Scientist: The target is Immunity protein 51 from the Telluria group: MSDNSVLGIYTFEGIFEGKAVYEYAHPQEHALHKCMLFLLQEGADALWDSAIIEASKFGFEEVAMDAFSILQTEMLEQKPFVDLHPHIEESLTLGSSLVFYEKP

The starting nanobody, numbered sequentially along its chain, is: EVQLVESGGGVVQPGGSLRLSCAASGFTVSDVFLYWYRQAAGIERELIASIYYEGSTYYVDSVKGRFTISRDNSENTMYLQMNSLRAEDTGLYYCATYENRGRTTDKVWGQGTLVTVSS

In silico complex, binder last:
Amino acid sequence: MSDNSVLGIYTFEGIFEGKAVYEYAHPQEHALHKCMLFLLQEGADALWDSAIIEASKFGFEEVAMDAFSILQTEMLEQKPFVDLHPHIEESLTLGSSLVFYEKP
Amino acid sequence: EVQLVESGGGVVQPGGSLRLSCAASGFTVSDVFLYWYRQAAGIERELIASIYYEGSTYYVDSVKGRFTISRDNSENTMYLQMNSLRAEDTGLYYCATYENRGRTTDKVWGQGTLVTVSS
């Protein structure tokens, strides 16, 4: 991990197609999901191509990127991040993590 | 195996101080999120303090200014310094962290240490 590492936050929509590289508790196959990707990255600029590649490793295709921001420590106590500490820890340890949302 | 062991609880009068320790094994305390929770009788565990990967801290309003969370990486131990203790601080105090096992993340708890604030 370089001295310029930051945690990027990417929101997107995508379809889980079942061929994840990573083993994790994945969502329902063949359904559109809204997702948040945490990506440990160099530099503070959006790395859209890298984020799309990483989403594919989680098994998502038809990825439509929405928004990008950088995690600041002040956010850790604000919604939604106050509920996402395990995902943030995972991304700091493994380089990425993914949150997917089911319909209400 | 990730384990956390709390110590330092006891009986203290209002206005007194205690220092709790949370000895960690199976992981290094540096660069991880660590938490103190407390549980009063009949209530769910509540978060009271956190220390984050770059050393920043968080406290709930009821303990802010009275409690200090810290860690000592050389001892692989987290601490909670509790000053100006009040009766409502009575309870079981737990340290916690998250353990990643691949992409499965579980919360790990210590056994708890009892703090009783009583005149």

All structures and binding effects here are computed, not measured.

What does the binder edit Tyr52→Ser + Tyr53→Arg, in CDR2, do to complex formation?

Colleague: The starting design has no reliable pose to show what these tyrosines touch. Complex formation is predicted to be disfavoured, so the start remains our reference. The mutant cannot be placed reliably either, which leaves the cause open.

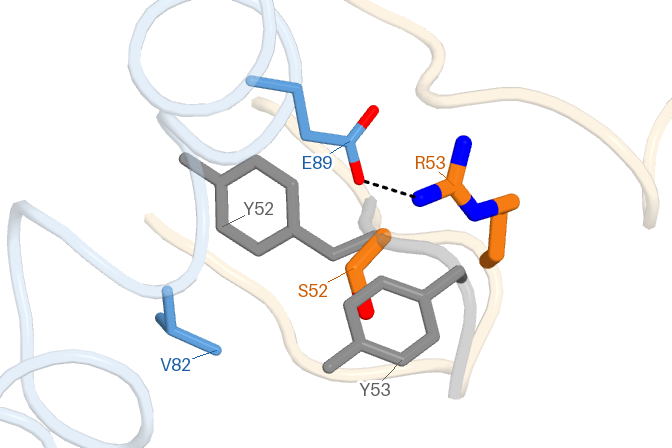
Tyr52→Ser + Tyr53→Arg near target Val82 and Glu89, with the old binder laid onto the new pose, old side chains gray, new ones orange and target residues blue. Throughout, dashed lines are the polar contacts of just the one model drawn; only those that persist from model to model count as bonds in the text.

Scientist: Is the interaction likely to be reinforced by Val32→Lys + Tyr98→Trp, in CDR1 and CDR3?

Colleague: Yes, likely reinforced, and this mutant becomes the reference. In a now credible pose, Lys32 forms a salt bridge with target Glu89, while Trp98 rests against target Pro86 and Glu89. Charge pairing and a broader ring could both help, but their effects cannot be separated.

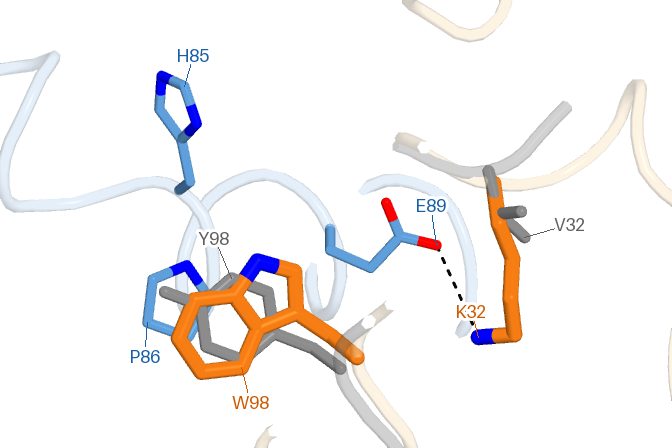
Val32→Lys + Tyr98→Trp beside target His85, Pro86 and Glu89.

Scientist: Does Trp98→Glu, replacing that ring against target Pro86 and Glu89, improve binding?

Colleague: No, predicted binding is worse, and the pose becomes uncertain. Glutamate probably sacrifices packing while bringing negative charge near target Glu89.

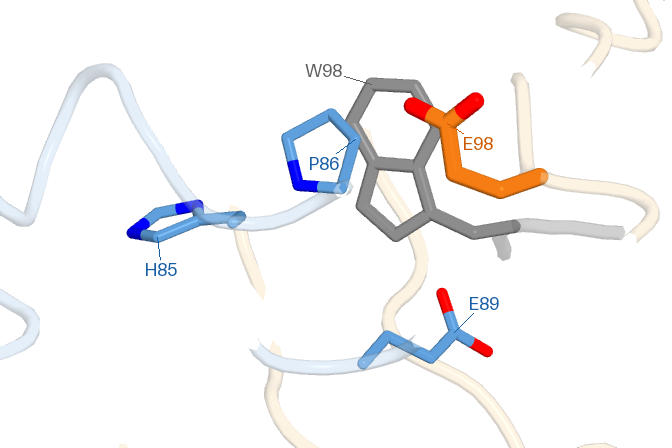
Trp98→Glu with target His85, Pro86 and Glu89.

Scientist: What is the prediction for Lys32→Asn + Arg103→His?

Colleague: Lys32 pairs with target Glu89. Arg103, in CDR3, lies against target Tyr22, Glu23, Tyr24, Phe58 and Leu94, forms a salt bridge with Glu90 and hydrogen-bonds to Ser96. Complex formation is predicted to be strongly disfavoured, with no dependable pose. Removing two positive charges from an acidic surface is a plausible cause.

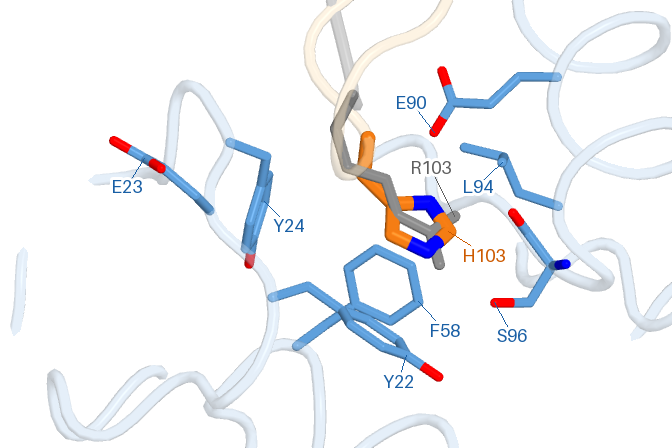
Arg103→His among target Tyr24, Phe58, Glu90 and Ser96.

Scientist: Binder Asn100 hydrogen-bonds to target Thr93. Is Asn100→Ala likely to reinforce the interaction?

Colleague: No, it is likely undermined severely. The binder has no clear placement, perhaps because alanine loses the hydrogen bond and is too small to compensate through packing.

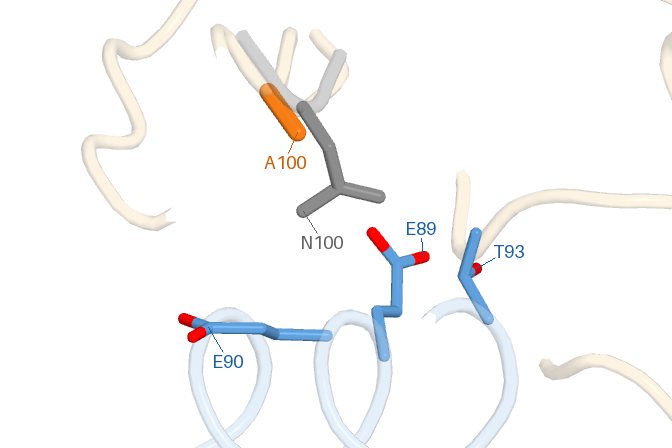
Asn100→Ala near target Glu89, Glu90 and Thr93.

Scientist: Does Tyr58→Arg improve binding? That CDR2 tyrosine leans on target Glu77.

Colleague: No, modelled binding is much worse, and the pose is unresolved. Although arginine could complement the glutamate's charge, the flat ring seems to matter more here.

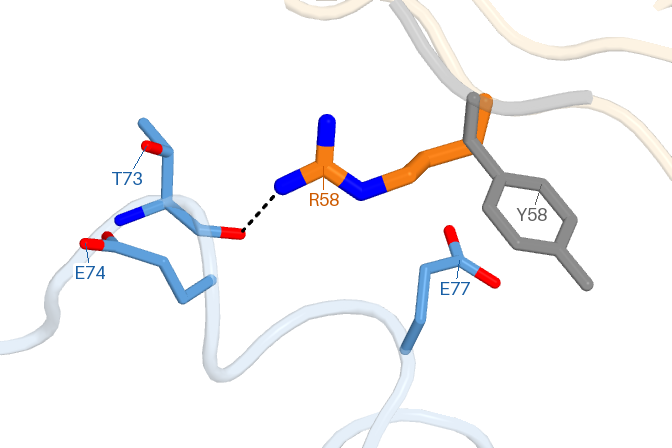
Tyr58→Arg beside target Thr73, Glu74 and Glu77.

Scientist: How does Phe33→Asp, in CDR1, affect complex formation?

Colleague: Phe33 nestles among target Leu76, His85, Ile88 and Leu92, and its backbone hydrogen-bonds to target Glu89. Complex formation is predicted to be heavily disfavoured. No trustworthy pose emerges, but burying a short, charged side chain in this largely hydrophobic patch is probably costly.

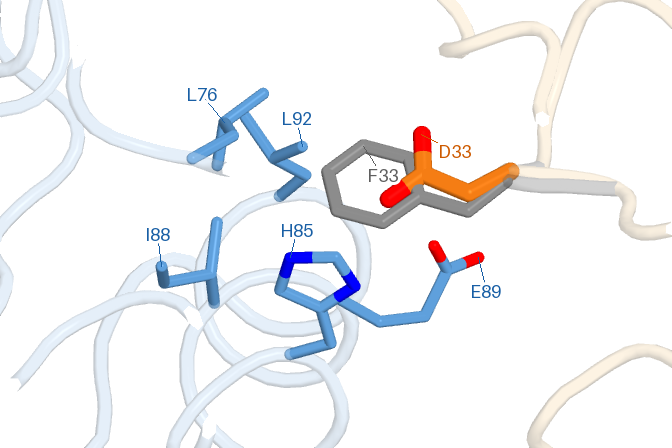
Phe33→Asp laid onto the earlier pose, among target Leu76, His85, Ile88 and Leu92.

Scientist: Is the interaction reinforced by Arg103→Ser alone, where arginine reaches target Glu90 and Ser96?

Colleague: No, it is likely greatly undermined, with no settled pose. This isolates position 103 and suggests that serine lacks the reach and charge needed there.

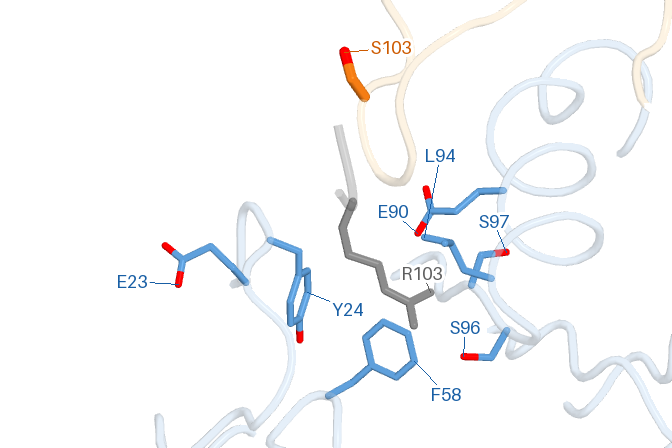
Arg103→Ser laid onto the earlier pose, with target Tyr24, Phe58, Glu90 and Ser96.

Scientist: Does Trp98→Val, opposite target Pro86 and Glu89, improve binding?

Colleague: No, computed binding is far worse, and the placement is doubtful. Valine adds no charge, so together with the glutamate mutant it points to a need for broad ring packing.

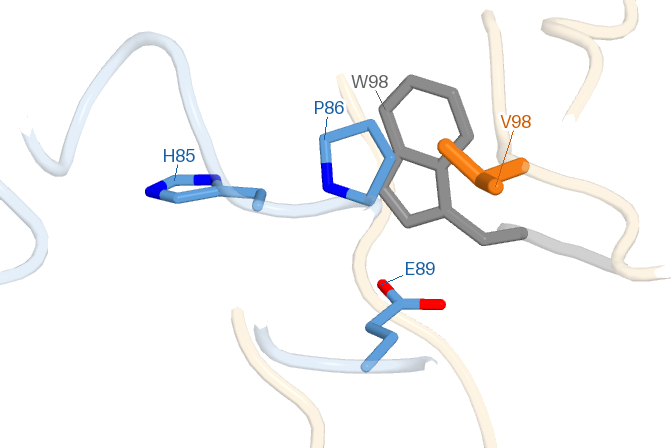
Trp98→Val beside target His85, Pro86 and Glu89.

Scientist: Predict the outcome of Phe33→Arg, in the patch around target Leu76 and Ile88.

Colleague: Complex formation is expected to be strongly disfavoured, with no convincing pose. Both charges fare poorly here, consistent with a site that prefers a nonpolar side chain.

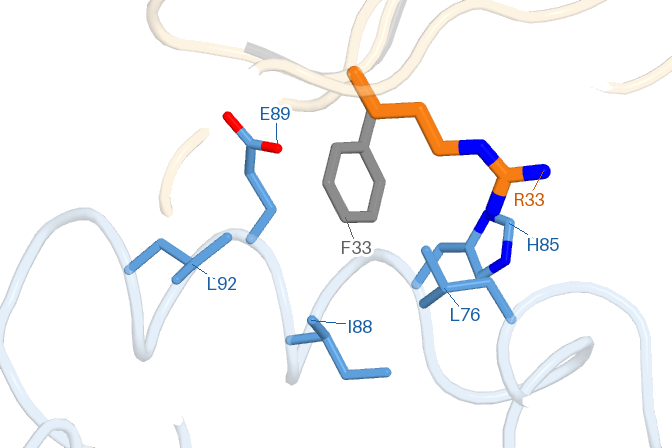
Phe33→Arg laid onto the earlier pose, among target Leu76, His85, Ile88 and Leu92.

Scientist: Binder Thr105 touches target Pro86 and hydrogen-bonds to target Glu90. Is Thr105→Ile likely to reinforce the interaction?

Colleague: No, it is likely undermined substantially, and its contacts cannot be assigned. Isoleucine removes the hydroxyl and adds bulk, either of which might be unwelcome beside a carboxylate.

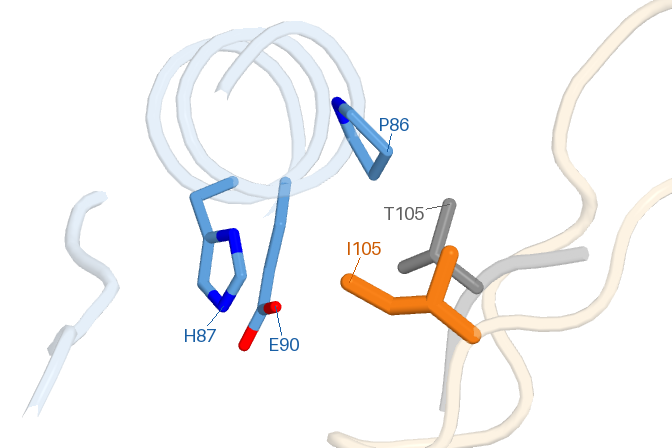
Thr105→Ile near target Pro86, His87 and Glu90.

Scientist: Does Ser56→Gly improve binding? This serine only grazes target Thr73.

Colleague: No, predicted binding is worse, with an uncertain pose. So light a contact does not explain the result, though glycine might loosen CDR2.

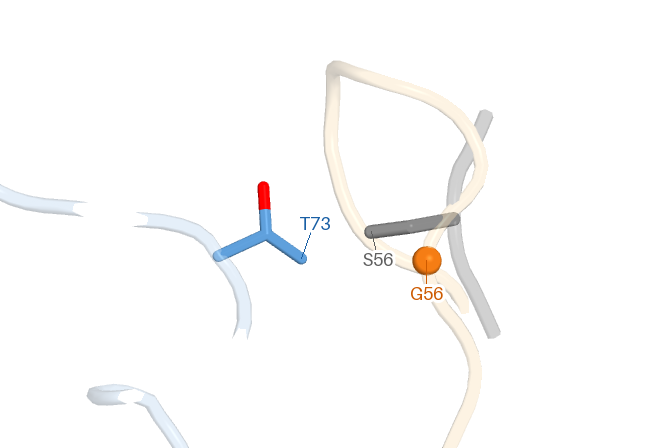
Ser56→Gly beside target Thr73.

Scientist: What happens to complex formation with Tyr53→Arg alone? The tyrosine sits against target Met1 and Leu92.

Colleague: It is predicted to be strongly favoured, and Arg53 joins Lys32 and Trp98 in the reference. Arginine keeps contact with target Leu92, forms a salt bridge with Glu89 and hydrogen-bonds to Thr93. Its long stem and charged tip seem to suit this mixed surface, even though binder Lys32 loses its salt bridge and binder Thr105 its hydrogen bond. The first mutant also contains Arg53, so its setback may reflect Ser52 or the absence of Lys32 and Trp98.

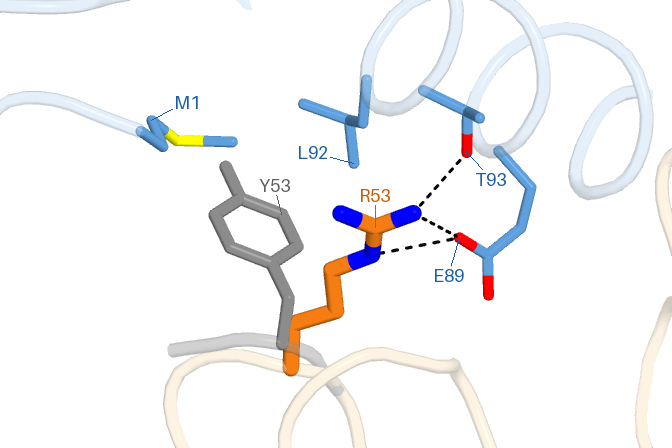
Tyr53→Arg with target Met1, Glu89, Leu92 and Thr93.

Scientist: Is the interaction likely to be reinforced by Glu54→Ser + Arg103→Lys?

Colleague: Glu54 touches and hydrogen-bonds to target Thr73, while Arg103 retains its network around target Glu90 and Ser96. The interaction is likely greatly undermined, with no reliable pose. Lysine keeps the charge but lacks arginine's flat hydrogen-bonding group, which may matter, although losing Glu54 could also be responsible.

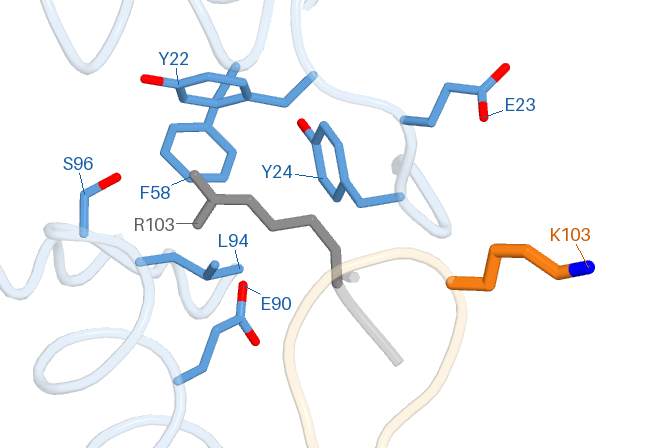
Arg103→Lys laid onto the earlier pose, among target Tyr24, Phe58, Glu90 and Ser96.

Scientist: Does Asn100→Val, at the residue hydrogen-bonded to target Thr93, improve binding?

Colleague: Yes, predicted binding improves, and Val100 enters the reference. It fits against target Glu89, Glu90, Thr93 and Leu94, while binder Arg103 loses its packing against Glu90 but keeps the salt bridge. Branched valine probably supplies enough surface to repay the lost hydrogen bond where alanine does not, though those two mutants have different residues at position 53.

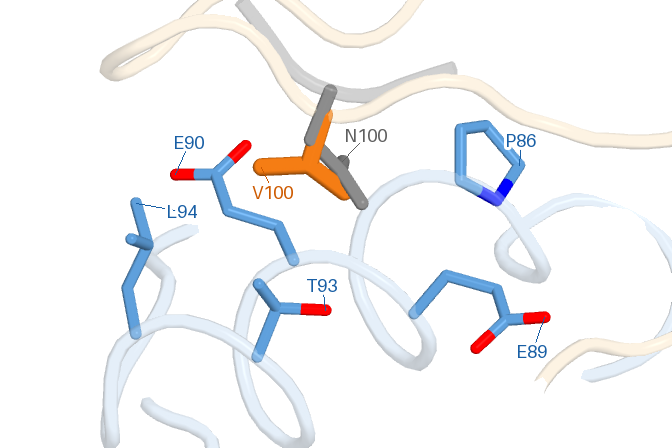
Asn100→Val beside target Glu89, Glu90, Thr93 and Leu94.

Scientist: What is predicted for Val100→Asp, against that same stretch of target helix?

Colleague: Complex formation is predicted to be sharply disfavoured, and the pose is unclear. Aspartate probably gives up nonpolar packing and is repelled by target Glu89 and Glu90.

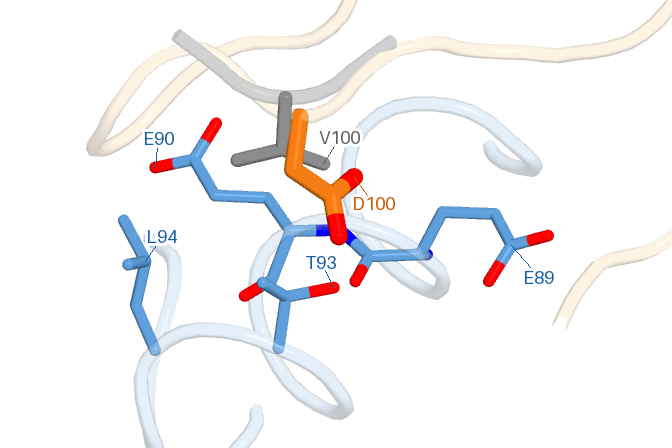
Val100→Asp laid onto the earlier pose, near target Glu89, Glu90, Thr93 and Leu94.

Scientist: Which design ranks highest overall?

Colleague: The one carrying Val32→Lys + Tyr53→Arg + Tyr98→Trp + Asn100→Val, which has a confidently modelled interface and is predicted to bind far better than the start: EVQLVESGGGVVQPGGSLRLSCAASGFTVSDKFLYWYRQAAGIERELIASIYREGSTYYVDSVKGRFTISRDNSENTMYLQMNSLRAEDTGLYYCATWEVRGRTTDKVWGQGTLVTVSS

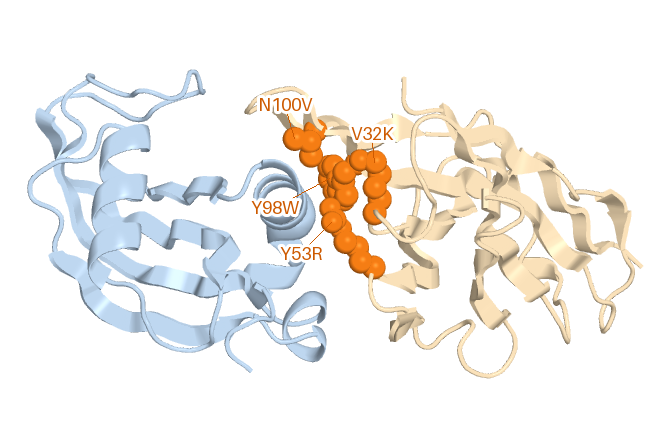
The final complex, with the target pale blue, the binder pale orange and side chains that differ from the start as orange spheres.

Scientist: What does this target want from a binder?

Colleague: The predictions favour aromatic packing and well-placed positive charge along the target helix spanning His85 to Leu94. Binder Phe33 covers the hydrophobic patch, Trp98 covers target Pro86, and Val100 adds compact nonpolar bulk. Binder Arg53 and Arg103 pair with target Glu89 and Glu90 respectively, whereas binder Lys32 ends without a contact and its value is uncertain.

Around this core, binder Tyr35, Tyr52 and Glu54 hydrogen-bond to target His85, Glu77 and Thr73 respectively, though no mutant isolates their roles. The predictions also favour keeping binder Ser56, Tyr58 and Thr105. They argue against either charge at 33, acids at 98 or 100, and shrinking the side chains at 98, 100 or 103. Arginine is predicted to help at 53 but hurt at 58, so a nearby target glutamate is not reason enough to add positive charge.